A tyrosine, the only one in the target, sat on a helix within a site built from helical faces and short loops. The target was an anti-sigma factor antagonist from an unclassified member of the Acidobacteriota, possibly a single domain of it, and the binder was a nanobody. All structures and outcomes described here were computed, and none was measured experimentally.

Target sequence: MKIDVRVRGGVQILDVEGKITIGRGDVALREAVQQQLAGGATRLLINLKDVSTIDSSGVGELVSAYTTVTNRGGKLKLVNLPPKVNDILQITQLITVFETFNDEEEAIGSF

Starting nanobody: DVQLVESGGGLVQPGGSLRLSCAASESMLSNDMVAWYRQGPGEQRELVAVIAGNSTTAYADSVKGRFTISRDNAKNMVYLLMSNLRPEDTAVYYCNRILYKPWGQGTQVTVSS

Numbering runs sequentially along each chain rather than by an antibody scheme. Every substitution was made in the binder and judged against the parent sequence, meaning the best design up to that point.

## Trial 1: N31R, D32G

In CDR1, Asn31 lay against target Ile22, while Asp32 had no lasting partner. Neither the variant nor the parent sequence was predicted to be the better binder, and the parent was kept. Arg31 and Gly32 made no consistent contact with the target, suggesting that the Ile22 contact contributed little.

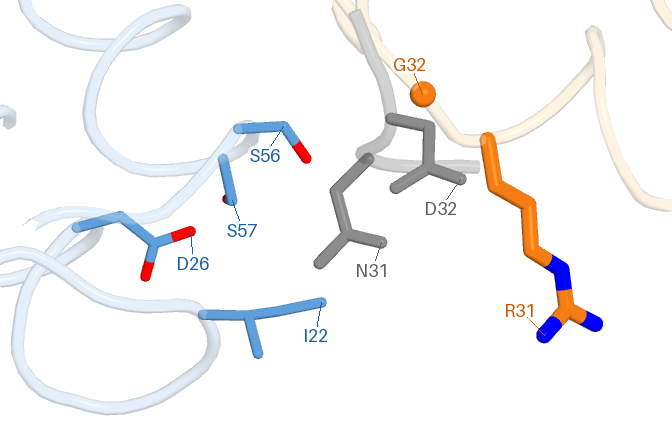
N31R and D32G with target Ile22, Asp26, Ser56 and Ser57, showing old side chains in gray, new ones in orange and target residues in blue. In every panel, a dashed line is a polar contact in that particular model; the discussion ignores those that don't recur across predictions.

## Trial 2: A52L, I98T

Ala52 in CDR2 grazed target Gly60 and Ser64, and Ile98 in CDR3 rested on target Thr92. The variant was predicted to fall far short of the parent sequence and was dropped. It could not be placed reliably on the target. Leucine may have crowded the helix, or threonine may have weakened a hydrophobic contact.

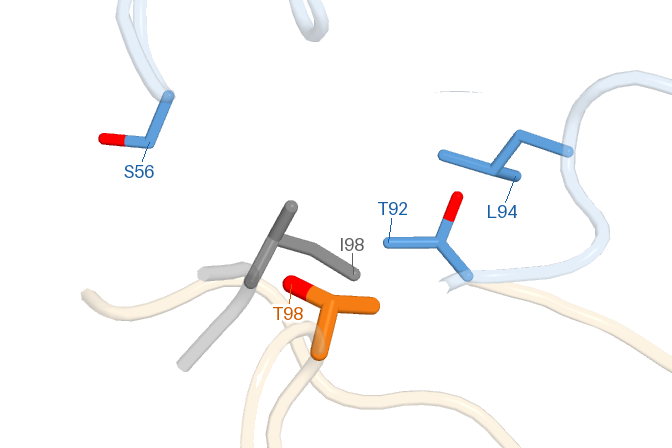
I98T with target Ser56, Thr92 and Leu94.

## Trial 3: A52T

This substitution alone replaced Ala52, which only brushed target Gly60 and Ser64. The binder was now predicted to bind more readily, and it became the parent sequence. Thr52 settled against target Gly60 and Val63. Glycine leaves a shallow hollow on a helix, and a short branched side chain probably filled it better than alanine's methyl group.

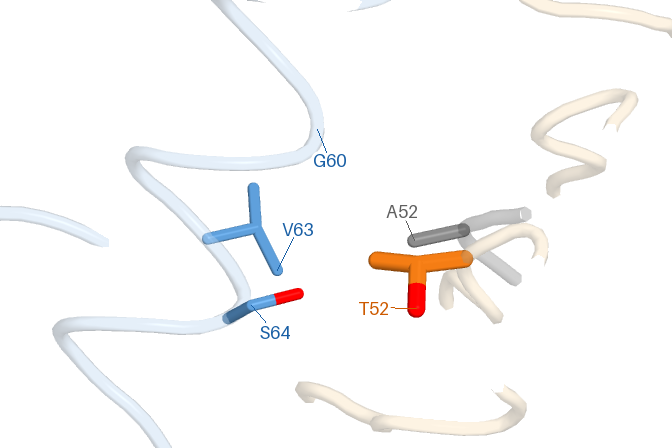
A52T with target Gly60, Val63 and Ser64.

## Trial 4: T52P, A58S

Thr52 had covered target Gly60 and Val63, and Ala58, also in CDR2, had met target Val97. Together the substitutions produced a large loss in predicted binding and were discarded. No dependable complex emerged. Proline could have distorted CDR2, while serine put a hydroxyl beside a hydrophobic partner, but their effects could not be separated.

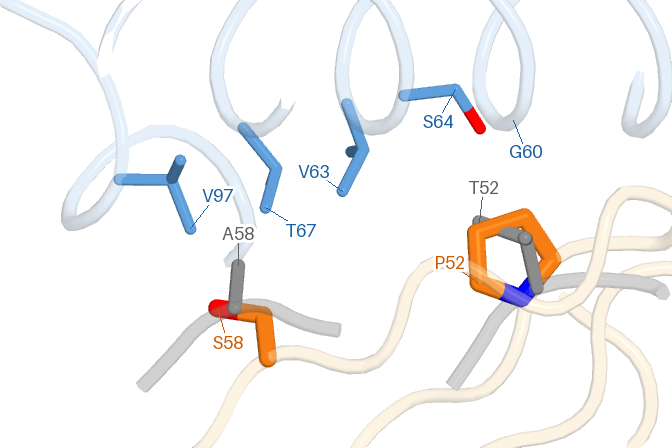
T52P and A58S with target Gly60, Val63, Ser64, Thr67 and Val97.

## Trial 5: V50I, T57I, L99Y

In CDR2, Val50 touched target Leu94, and the backbone of Thr57 hydrogen-bonded to target Thr67. Leu99 in CDR3 nestled against target Ser56, Ile88 and Thr92. This variant was expected to bind far worse, so the parent sequence stayed. Its position on the target was uncertain. All three side chains had grown, making crowding plausible without identifying a culprit.

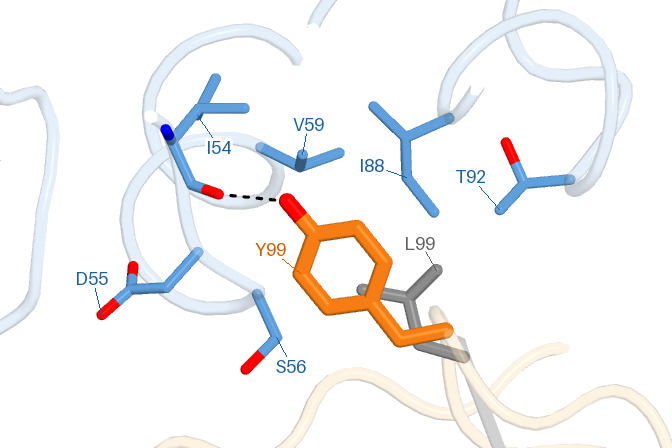
L99Y with target Ile54, Asp55, Ser56, Val59, Ile88 and Thr92.

## Trial 6: L99M

Only Leu99 was changed, at its seat on target Ser56, Ile88 and Thr92. The model did not distinguish the two designs as binders, and leucine was retained. Met99 kept Ser56 and Ile88 but let go of Thr92. A flexible hydrophobic chain of similar size apparently served about as well.

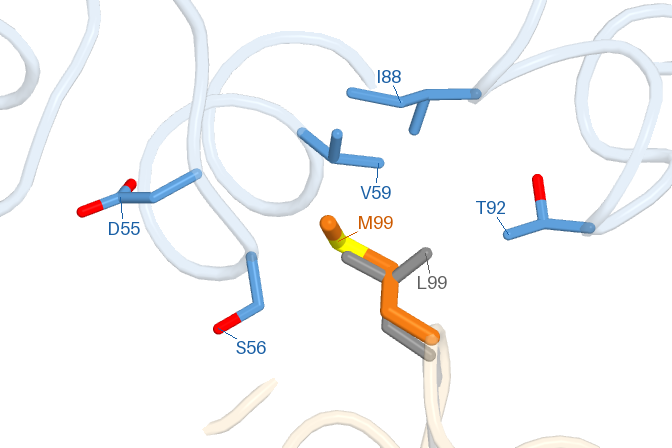
L99M with target Asp55, Ser56, Val59, Ile88 and Thr92.

## Trial 7: A58R

Ala58 had touched only target Val97. With arginine there, the binder greatly underperformed the parent sequence in the prediction and was set aside.

Arg58 reached target Val63 and Tyr66 as well as Val97. Elsewhere, binder Asn31 met target Ile22, Thr52 hydrogen-bonded to target Ser64, and Leu99 met target Asp55, but the bond from the Thr57 backbone to target Thr67 disappeared. The added contacts probably could not repay the cost of fitting a long, charged group against a largely hydrophobic patch.

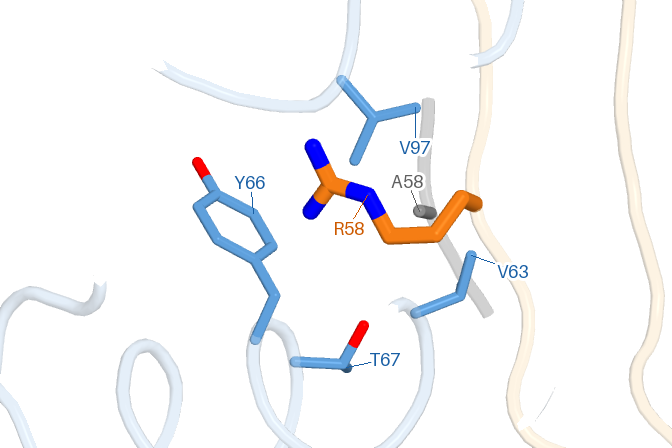
A58R with target Val63, Tyr66, Thr67 and Val97.

## Trial 8: T52K, T56L, L99I

Thr52 sat on target Gly60 and Val63, Thr56 of CDR2 on target Ser64 and Thr67, and Leu99 on target Ser56, Ile88 and Thr92. The binder was now predicted to bind far less readily, and the changes were abandoned. No trustworthy arrangement was found. Lysine seemed a poor match for the shallow hollow at Gly60, although either companion substitution could have contributed.

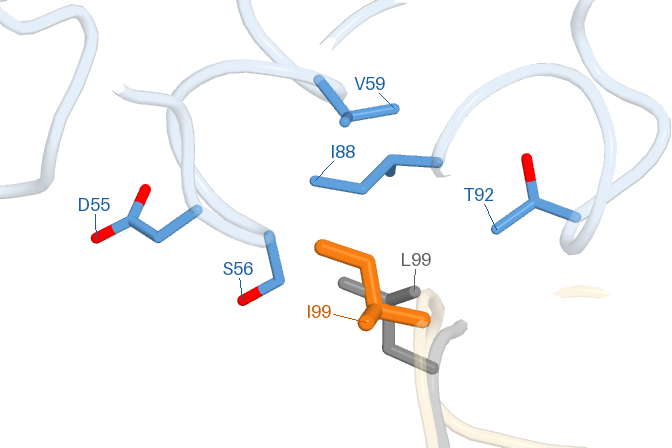
L99I with target Asp55, Ser56, Val59, Ile88 and Thr92.

## Trial 9: T56L, I98L, L99T

Thr56 leaned on target Ser64 and Thr67, Ile98 on target Thr92 and Leu94, and Leu99 on target Ser56, Ile88 and Thr92. These substitutions brought a steep drop in predicted binding and were not kept. The model again could not settle on a complex. T56L was shared with the previous trial and put hydrophobic bulk against polar residues, but reshaping CDR3 could equally have mattered.

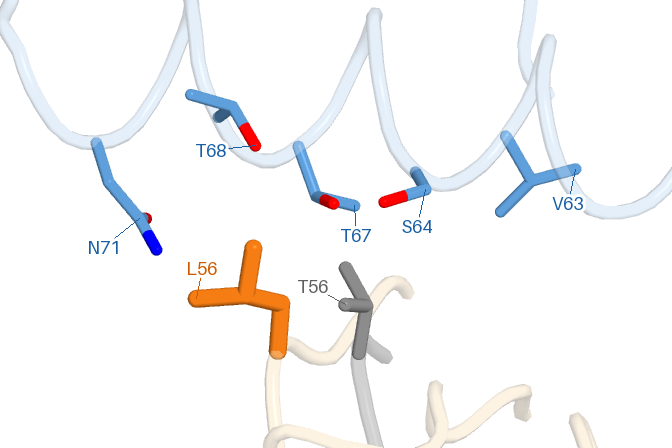
T56L with target Val63, Ser64, Thr67, Thr68 and Asn71.

## Trial 10: T52Q, A58I, I98V

Thr52 contacted target Gly60 and Val63, Ala58 target Val97, and Ile98 target Thr92 and Leu94. This variant was expected to bind worse, and the parent sequence stood.

Ile58 added Val63 to its Val97 contact, but Gln52 held only Gly60 and Val98 only Thr92. Binder Leu47 and Val50 also came away from target Leu94, and the Thr57 backbone lost its bond to target Thr67. Uncovering Leu94 was a likely cost, though it could not be pinned on one substitution.

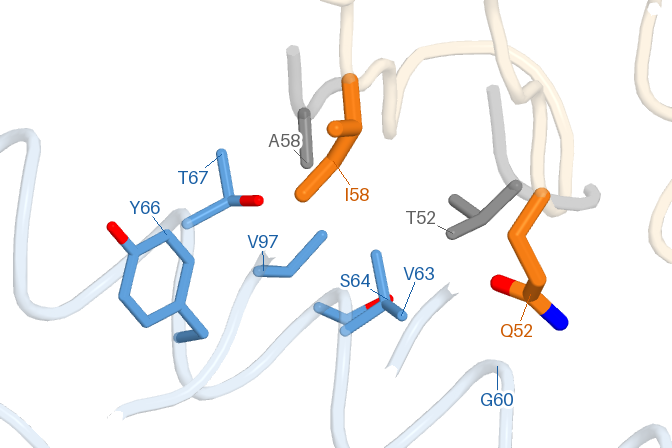
A58I and T52Q with target Gly60, Val63, Ser64, Tyr66, Thr67 and Val97.

## Trial 11: V50L, T56Y, A58Q

Val50 bordered target Leu94, Thr56 target Ser64 and Thr67, and Ala58 target Val97. Of the two designs, the parent sequence was by far the better predicted binder and was retained. The variant had no credible placement. Enlarging three CDR2 side chains at once may have kept this face from approaching the target.

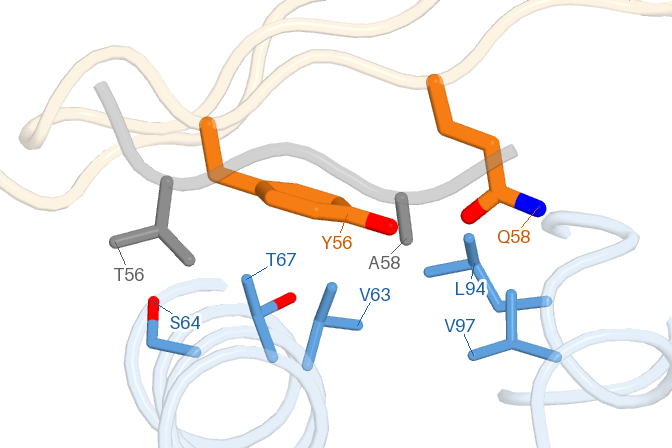
T56Y and A58Q with target Val63, Ser64, Thr67, Leu94 and Val97.

## Trial 12: T56G, A58V, K101D

Thr56 lay on target Ser64 and Thr67, Ala58 lay on target Val97, and Lys101 in CDR3 had no regular partner. The variant was predicted to outperform the parent sequence and replaced it.

Val58 bridged target Tyr66 and Val97, Gly56 just skimmed Thr67, and Asp101 stayed unengaged. Binder Tyr100 and the Ile98 backbone gained contact with target Ser56, the latter through a hydrogen bond. Meanwhile, binder Met33 and Val50 loosened from target Leu94, and Thr52 from target Gly60. Compact valine plausibly suited its hydrophobic patch while glycine let the binder resettle, but no substitution was isolated.

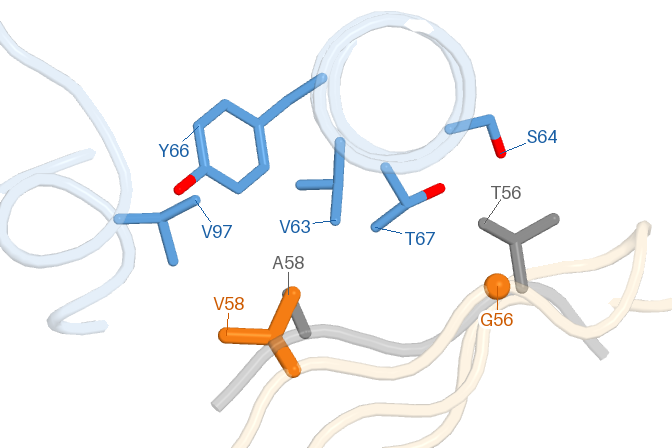
A58V and T56G with target Val63, Ser64, Tyr66, Thr67 and Val97.

## Trial 13: V50P, L99M

Val50 by now only grazed target Val63 and Leu94, while Leu99 still met target Ser56, Ile88 and Thr92. The binder was predicted to engage the target more readily, and both substitutions were carried forward.

Pro50 restored packing on Leu94, and Met99 lay along target Asp55, Ser56 and Ile88, although the Ile98 backbone lost its bond to Ser56. L99M alone had made little difference earlier, which hinted that the compact proline ring helped. The surroundings had since changed, however, so methionine may have contributed too.

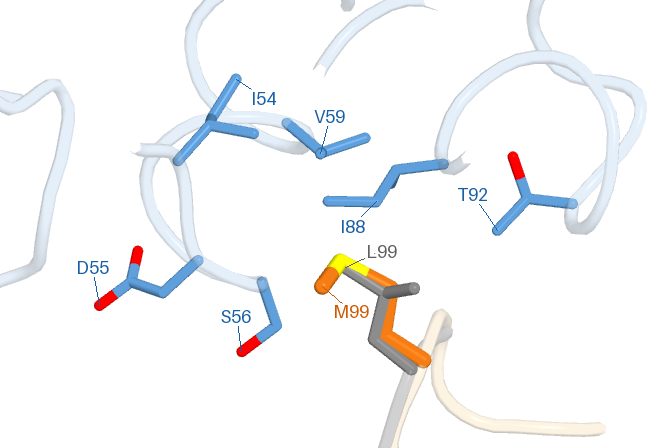
L99M with target Ile54, Asp55, Ser56, Val59, Ile88 and Thr92.

## Trial 14: M33F, V58H

Met33 in CDR1 stretched over target Val59, Gly60 and Val63, and Val58 joined target Tyr66 and Val97. The pair caused a large loss in predicted binding and was rejected. Phe33 kept the old partners and added target Leu94, whereas His58 held only Val97. The rigid phenyl ring may have fitted poorly, or the polar histidine may have cost too much by leaving Tyr66.

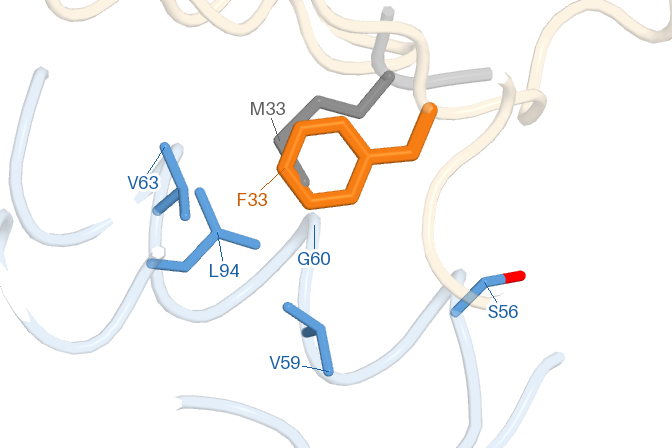
M33F with target Ser56, Val59, Gly60, Val63 and Leu94.

## Trial 15: M33G

This substitution removed the Met33 side chain from target Val59, Gly60 and Val63. The variant was expected to bind far worse, and methionine stayed.

Gly33 had no stable contact. Binder Thr52 shifted from target Ser64 to Gly60, and hydrogen bonds formed from Asp32 to target Ser56 and from the Thr57 backbone to target Thr67. These apparently could not replace methionine's hydrophobic cover of the helix.

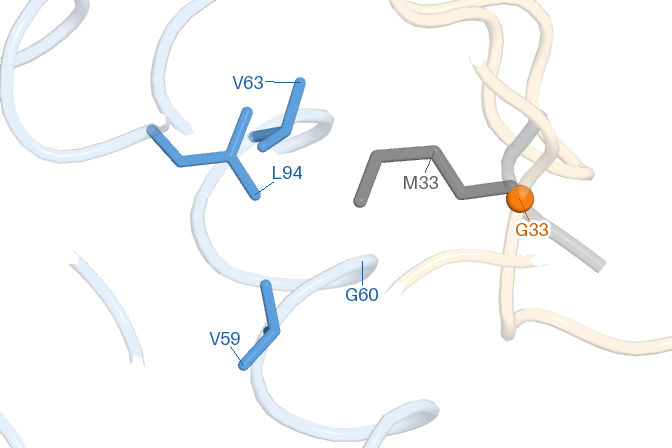
M33G with target Val59, Gly60, Val63 and Leu94.

## Trial 16: V58K, I98G

Val58 rested on target Tyr66 and Val97, and Ile98 on target Thr92 and Leu94. The parent sequence was much the stronger predicted binder and remained in place. Lys58 kept both partners and hydrogen-bonded to the backbone of target Thr96 and Val97, but Gly98 scarcely reached Thr92. The gap left by isoleucine, a charge beside the hydrophobic patch, or both probably outweighed the new bonds.

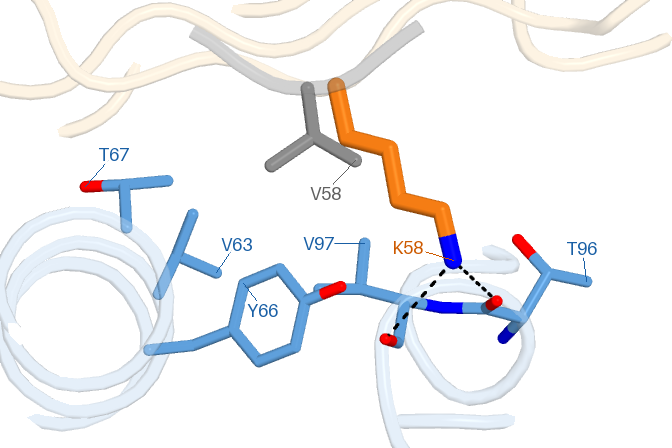
V58K with target Val63, Tyr66, Thr67, Thr96 and Val97.

## Trial 17: V58N, I98L

Val58 again began on target Tyr66 and Val97, and Ile98 on target Thr92 and Leu94. The variant was predicted to perform far below the parent sequence and was discarded.

Asn58 and Leu98 kept the same partners, so those contacts did not explain the result. Binder Thr52 moved from target Ser64 to Gly60, and Asn54 lost its hydrogen bond to Ser64. A polar amide at 58 or altered branching at 98 may have unsettled the fit.

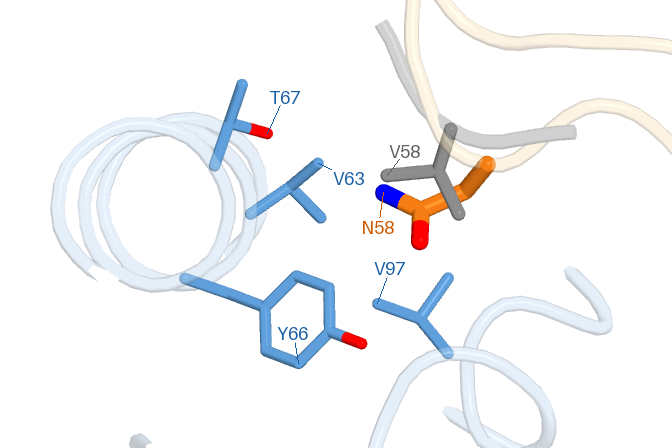
V58N with target Val63, Tyr66, Thr67 and Val97.

## Trial 18: N54D, Y100H

Asn54 in CDR2 hydrogen-bonded to target Ser64, while Tyr100 in CDR3 no longer had a consistent partner. The binder was now predicted to bind more readily, and it became the parent sequence. Asp54 kept the Ser64 bond, and His100 stayed unengaged. A carboxylate can accept a stronger hydrogen bond from serine than an amide can, but the unchanged contacts left the source of the gain open.

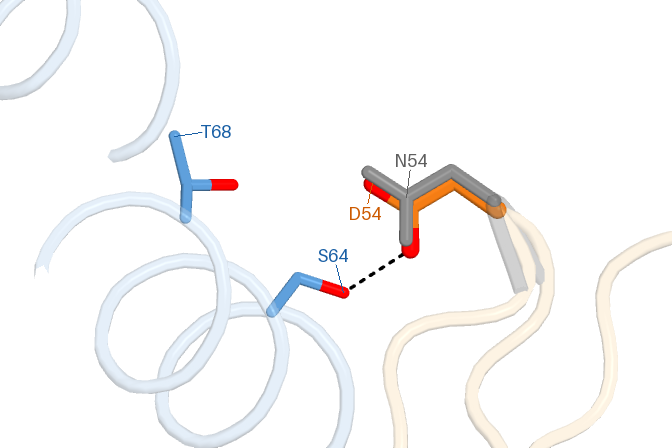
N54D with target Ser64 and Thr68.

## The best design

The trial 18 variant was the best overall, carrying V50P, A52T, N54D, T56G, A58V, L99M, Y100H and K101D. It was predicted to bind far better than the starting nanobody, with a confidently modelled interface.

Final nanobody: DVQLVESGGGLVQPGGSLRLSCAASESMLSNDMVAWYRQGPGEQRELVAPITGDSGTVYADSVKGRFTISRDNAKNMVYLLMSNLRPEDTAVYYCNRIMHDPWGQGTQVTVSS

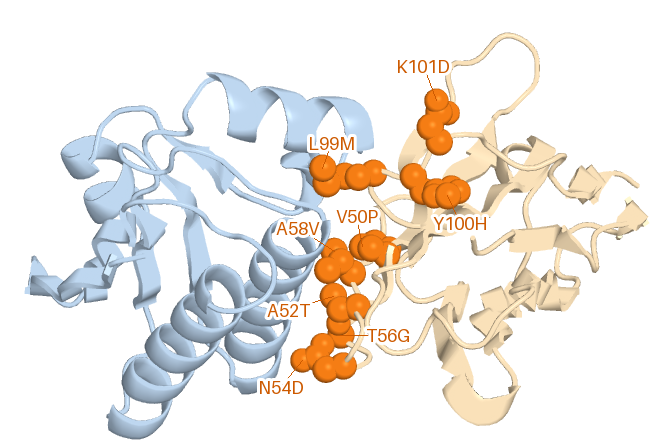
The whole final complex, with the target in pale blue, the binder in pale orange and side chains differing from the start as orange spheres.

## What the predictions favored

The predictions favored close, modestly sized hydrophobic cover of the target's helices. Binder Met33 lay over target Val59, Gly60 and Val63, with the short, branched Thr52 beside it on Val63 and Ser64. These two had the clearest support from single substitutions. Compact Val58 suited target Tyr66 and Val97, and Pro50 and Ile98 both covered target Leu94, with Ile98 also on Thr92. Position 99 accepted leucine or methionine against target Ser56 and Ile88.

Polar contacts completed the interface. Position 54 offered a hydrogen-bonding group to target Ser64, with aspartate in the best design. In the framework, which was never varied, Tyr37 bonded to the backbone of target Thr92, the backbones of Arg45 and Leu47 bonded to target Gln93, and Leu47 also packed against Gln93 and Leu94.

The predictions argued against stripping the side chain from 33 or placing arginine at 58. Other polar residues at 58, larger ones at 52 or 56, and any replacement of Ile98 also fared poorly, though always alongside other substitutions. Extra contacts did not reliably improve predicted binding, and side chains that matched the size and polarity of their patch were the safer choice.